# A minibinder on the strands of a DUF2188 protein

We began with an 88-residue helical minibinder that laid two of its helices across the strands and neighbouring loops of its target, a DUF2188 domain-containing protein from Caulobacterales. Every structure and every effect on binding described here was computed, not measured.

The target: MDVEKPTAMQIIVAWRDNKWVVLRNTTEVGAYAYRMHAMDMARTLSAEAQADGLECYMLVREQNGRWEEYPCPKP

The starting binder: SEKRRVFESFWSSLRRSPSMQRVTGFSAGEAEALRRIIRVIFERLDPERTDRELRAAFREAVRRSPSPDEAVQQFMFRVADAYVDLNQ

Along the binder's helix 3, E30 lay against target Y57, E32 and R36 made hydrogen bonds around target T7, A8 and N25, and A33 met target Q10. Along helix 5, F77, A80 and V84 gathered around target W67, while D81 and D85 formed salt bridges with target R61. Each mutant was made from the best design so far, which we call the template, and was compared with it. Mutations always refer to the binder.

## 1. A33→N

With A33→N, predicted affinity rose. The alanine in helix 3 had rested against target Q10, and the asparagine did the same. A somewhat larger, polar side chain may have suited the glutamine better, but no new hydrogen bond appeared, so the contacts left the gain largely unexplained. This mutant became the template.

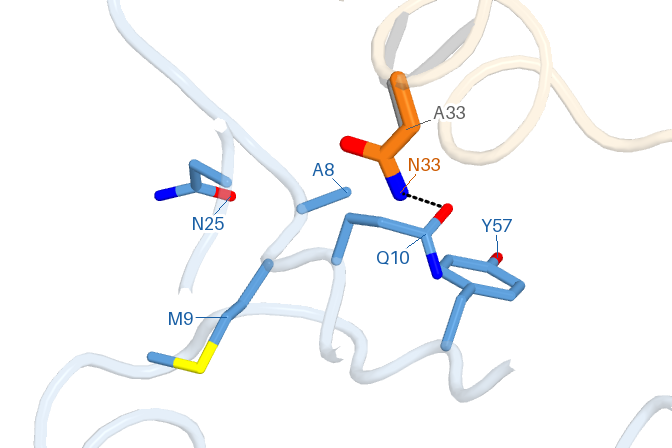
A33→N, with the old side chain in gray, the new one in orange, and target A8, M9, Q10, N25 and Y57 in blue. The close-ups each come from a single predicted structure, whose polar contacts are dashed; the description keeps to bonds found in a majority of the models.

## 2. Q73→R

Q73→R was predicted to stabilize the complex. The glutamine in helix 5 had only grazed target E69 in the template, whereas the arginine lay along it and formed a salt bridge. Longer reach and a complementary charge probably accounted for the gain, which came even though binder Y83 lost contact with target I12. We carried R73 forward.

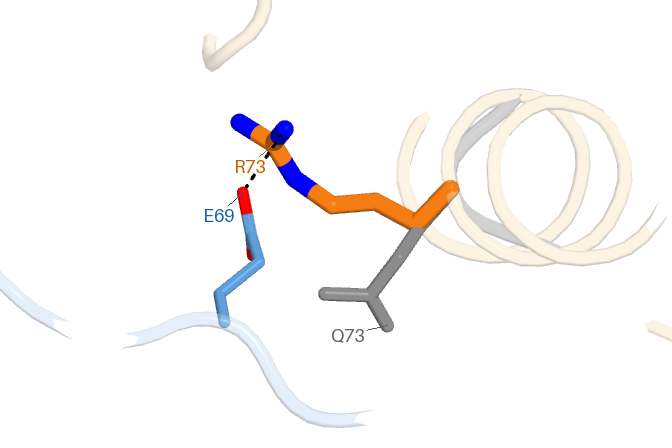
Q73→R beside target E69.

## 3. D85→I

Predicted affinity fell sharply with D85→I. The aspartate in helix 5 had paired with target R61, and the isoleucine found no lasting partner. Elsewhere, binder Y83 regained target I12 and binder N87 met target L23, while binder R73 fitted less closely against target E69. The likeliest cause of the fall was the lost salt bridge, which a hydrocarbon side chain cannot replace. The template kept D85.

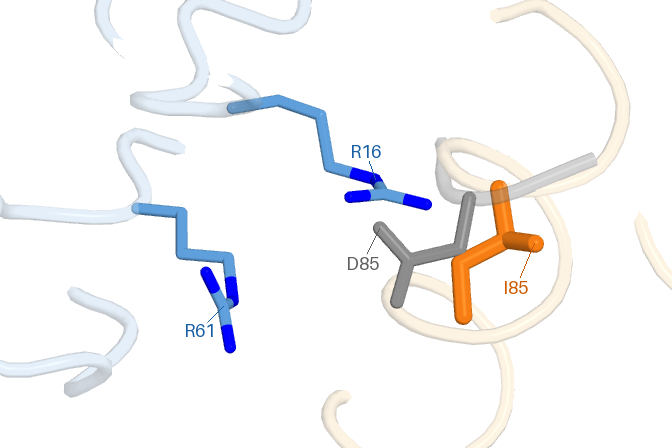
D85→I with target R16 and R61.

## 4. I38→L

I38→L left predicted affinity about the same. Although this position belonged to helix 3, neither side chain made steady contact with the target, so exchanging one hydrophobic isomer for another presumably changed little at the interface. We stayed with isoleucine.

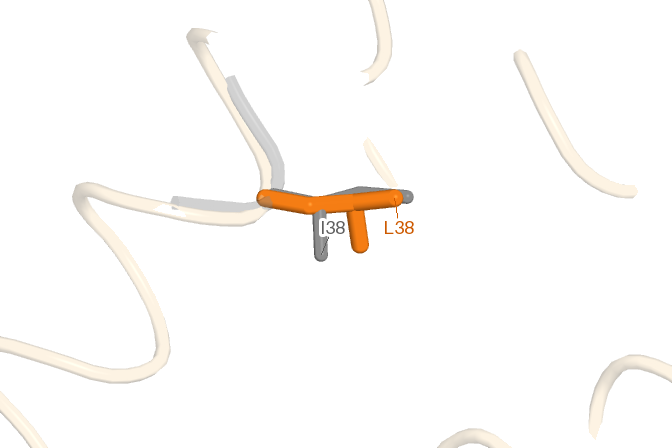
I38→L, with no target residue near enough to be drawn.

## 5. A80→G

For A80→G, predicted affinity was much lower. The alanine in helix 5 had sat against target W67, and with glycine the binder could no longer be placed reliably on the target. We could therefore only infer a cause: removing the methyl group may have left a gap beside the indole ring, and glycine's flexibility may have loosened the helix. A80 remained.

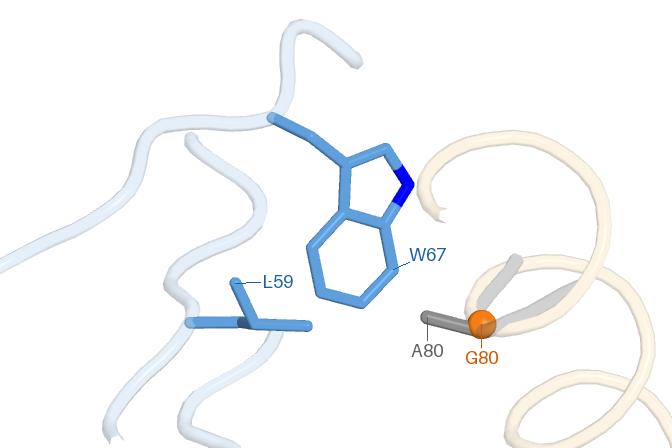
A80→G laid onto the template's pose, near target L59 and W67.

## 6. I37→M, F77→L and Y83→L

Together, I37→M, F77→L and Y83→L raised predicted affinity. In helix 3, the isoleucine had only brushed target Q10 and I12, and the methionine settled against Q10. In helix 5, L77 kept the phenylalanine's contacts with target L59 and W67 but gave up E68 and E69. Binder L83 stayed against target L23 and T26, without the tyrosine's hydrogen bond to the T26 backbone.

Other binder residues adjusted too. E32 gained a hydrogen bond to the backbone of target A8, R36 leaned on target T26, and M76 left target L59 and E69. Smaller side chains on one helix may have let the other seat better, but we could not credit any single mutation. All three entered the template.

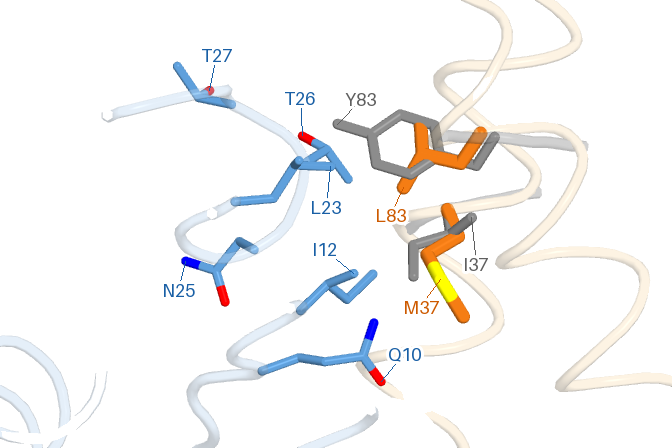
Y83→L and I37→M among target Q10, I12, L23, N25 and T26.

## 7. G29→W

G29→W was predicted to destabilize the complex severely. The glycine in helix 3 had lain just within reach of target A8, E55 and Y57. Tryptophan spread over target P6, T7 and A8, but its neighbours paid for it: binder S27 lost its hydrogen bond to target Y57, binder E30 came away from that same tyrosine, and binder E32 left target P6. The ring probably acted as a wedge, and we did not keep it.

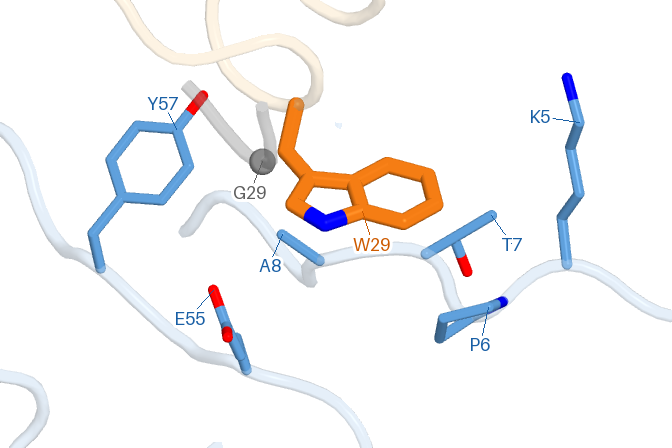
G29→W with target P6, T7, A8, E55 and Y57.

## 8. G29→F

With G29→F, predicted affinity was also far lower. Where glycine had made only glancing contact, phenylalanine pressed against target A8 and Y57, and binder S27, E30 and E32 lost the same interactions as with tryptophan. Two rings with different partners had caused the same disruption, which suggested that the helix passed too close to the target to allow such bulk. Glycine stayed.

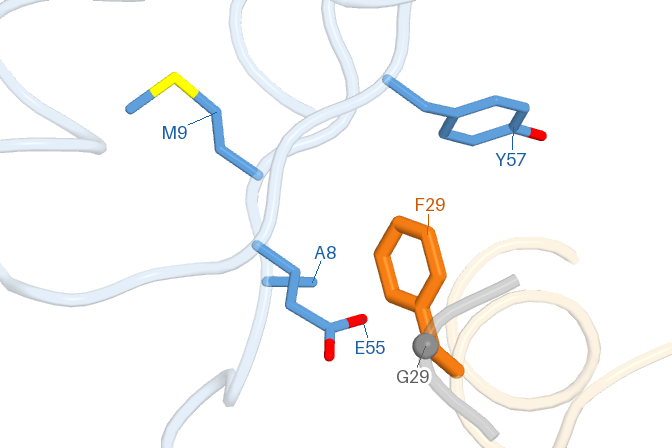
G29→F with target A8, M9, E55 and Y57.

## 9. E30→D, M37→R and D85→E

The combination of E30→D, M37→R and D85→E lowered predicted affinity greatly. The shorter D30 scarcely reached target Y57, while R37 hydrogen-bonded to target Q10 and E85 preserved the salt bridge with target R61. Binder N87 picked up target E28, but binder E32 lost its bond to the backbone of target A8, and binder R36 slipped off target T26. Helix 3 may have been less well seated, although the mutations could not be judged separately. The template was unchanged.

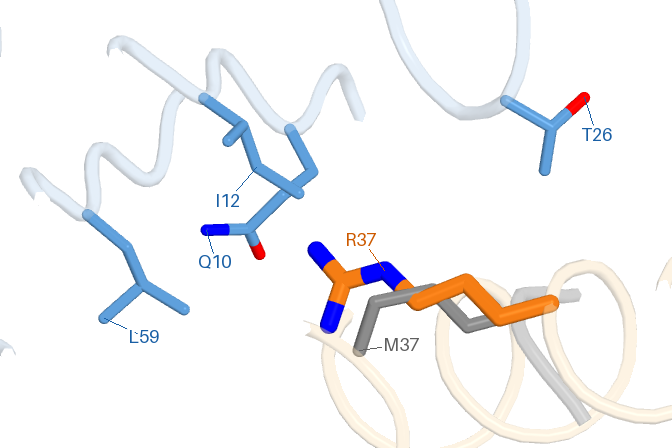
M37→R near target Q10, I12, T26 and L59.

## 10. N33→P, N87→Q and Q88→N

Predicted affinity fell with N33→P, N87→Q and Q88→N. The proline kept target Q10 and added A8. At the binder's tail, Q87 traded a backbone hydrogen bond with target R16 for contact with L23 and a bond to the T26 backbone, and N88 only skimmed R16, where the glutamine had rested. Binder S27 also lost its bond to target Y57, and binder R36 left target T26. Proline can distort a helix, so it was a plausible cause, but so was the looser hold on R16. We kept none of these.

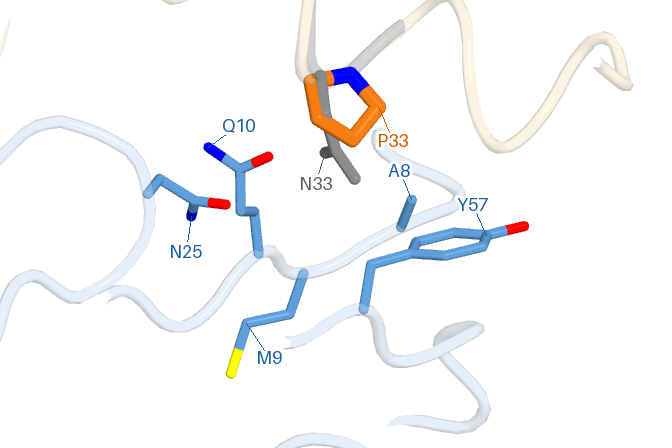
N33→P facing target A8, M9, Q10, N25 and Y57.

## 11. E32→F

E32→F made little difference to predicted affinity. The glutamate had touched target P6 and T7 and hydrogen-bonded to T7 and A8, whereas phenylalanine merely lay against P6. Perhaps those bonds were worth little in competition with water, or perhaps the ring's contact with proline made up for them. The template retained E32.

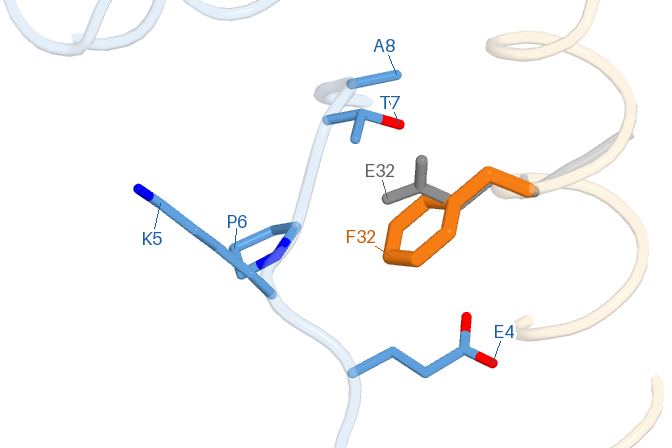
E32→F alongside target E4, K5, P6, T7 and A8.

## 12. E30→R, N33→L and N87→Q

After E30→R, N33→L and N87→Q, predicted affinity was essentially unchanged. Binder R30 stayed on target Y57 and replaced an unfavourable like-charge approach to target E69 with a salt bridge. L33 reached beyond target Q10 to A8, M9 and N25, and Q87 bonded to the backbone of target T26 in place of R16. Binder S27, M37 and M76 gained contacts as well, but E32 lost its hydrogen bonds to target T7 and A8. Gains and losses may have cancelled, and the template stood.

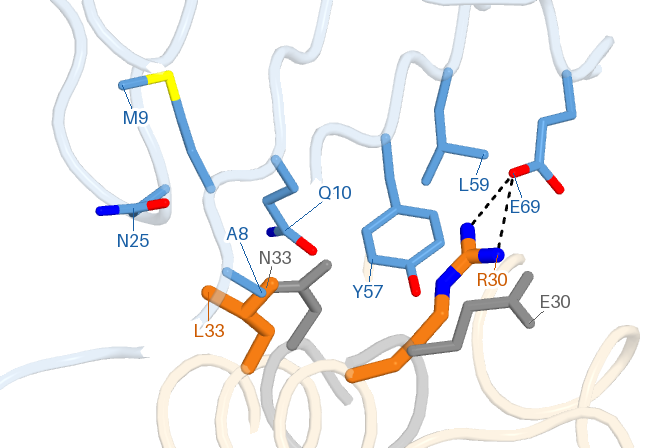
N33→L and E30→R with target A8, M9, Q10, N25, Y57 and E69.

## 13. P18→R, V40→A and N87→Q

Predicted affinity held roughly steady with P18→R, V40→A and N87→Q. Position 18, in helix 2, had no stable target contact before or after, and alanine at 40 still touched target T26. This time Q87 kept the backbone hydrogen bond to target R16 while adding L23 and the T26 backbone, but binder Q88 let go of R16. The tail seemed to have exchanged contacts without net benefit, so nothing was carried forward.

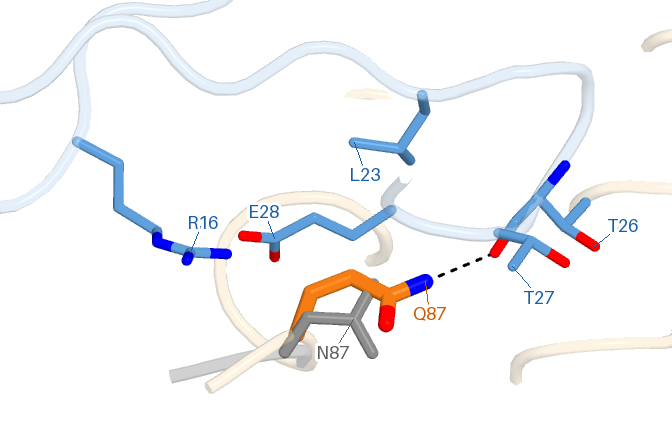
N87→Q among target R16, L23, T26, T27 and E28.

## 14. E30→L, R73→D and D81→E

E30→L, R73→D and D81→E were together predicted to destabilize the complex strongly. L30 remained against target Y57. D73 put a negative charge beside target E69, where arginine had made a salt bridge. E81 kept the salt bridge to target R61 and the hydrogen bond to W67, but no longer nestled against that ring. The charge reversal was the most likely cause, given the earlier gain from arginine alone, though the poorer fit at W67 may have contributed. We set this mutant aside.

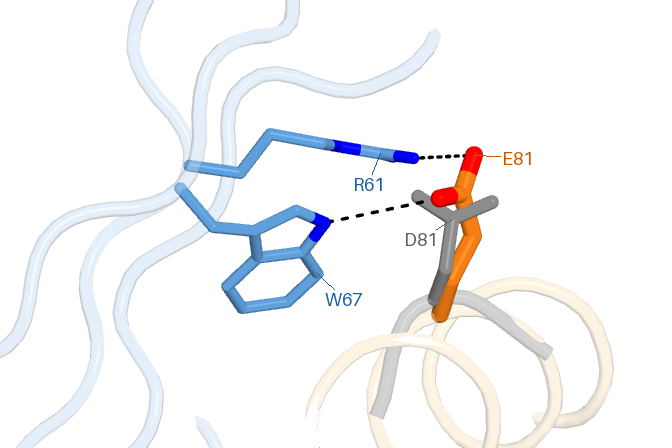
D81→E with target R61 and W67.

## 15. N33→S, R73→N and D85→Y

With N33→S, R73→N and D85→Y, predicted affinity fell steeply. Serine still met target Q10, although binder E32 lost its bond to the backbone of target A8. N73 hardly reached target E69, and Y85 lay against target R61 with a hydrogen bond in place of the salt bridge. Neutral polar groups apparently could not stand in for these charges, though this mutant did not isolate either change. The template stayed as it was.

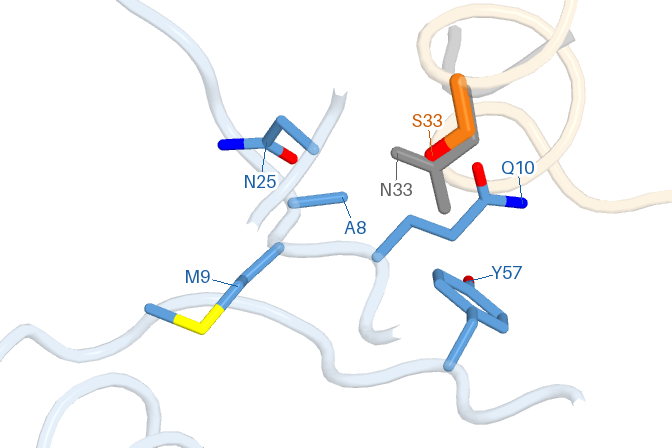
N33→S near target A8, M9, Q10, N25 and Y57.

## 16. L83→W

L83→W gave a much lower predicted affinity. Leucine had fitted against target L23 and T26. Tryptophan kept L23 but left T26 for R16, to which its backbone also hydrogen-bonded, and the whole binder shifted. Binder N87 came against target R16, while over on helix 3, E32 lost target P6 and its bonds to T7. This site had accommodated tyrosine and leucine, so the larger indole probably exceeded the available room. L83 was retained.

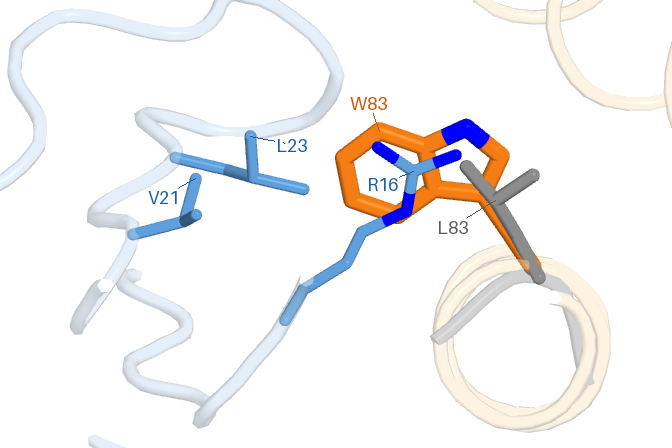
L83→W with target R16, V21 and L23, the old binder laid onto the new pose.

## The best design and what the target wants

The best design was mutant 6, which carried A33→N, I37→M, Q73→R, F77→L and Y83→L. Its predicted affinity was far higher than that of the starting binder, and its interface was modelled with confidence.

Its sequence: SEKRRVFESFWSSLRRSPSMQRVTGFSAGEAENLRRMIRVIFERLDPERTDRELRAAFREAVRRSPSPDEAVRQFMLRVADALVDLNQ

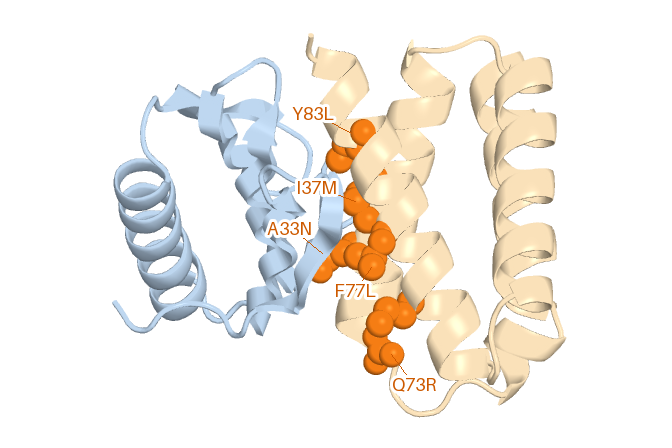
The whole final complex, with the target in pale blue, the binder in pale orange and the side chains that differ from the start as orange spheres.

On helix 5, the predictions favoured a compact hydrophobic face supported by complementary charges. That meant alanine at 80 against target W67, with L77 and V84 around it and L83 on target L23 and T26. It also meant arginine at 73 for target E69, and aspartates at 81 and 85 for target R61. Single mutations supported the choices at 73, 80 and 85, whereas the leucines were favoured only as a group with M37.

On helix 3, the predictions favoured glycine at 29, leaving room for S27 and E30 to meet target Y57, and N33 and M37 against target Q10. Binder positions 18, 32, 38, 40 and 87 could tolerate the substitutions tried. The things to avoid were aromatic bulk at 29, glycine at 80, tryptophan at 83, loss of the charges at 73 and 85, and possibly proline at 33. New contacts did little for predicted affinity when they came at the cost of these charge pairs or the close fit of the helices.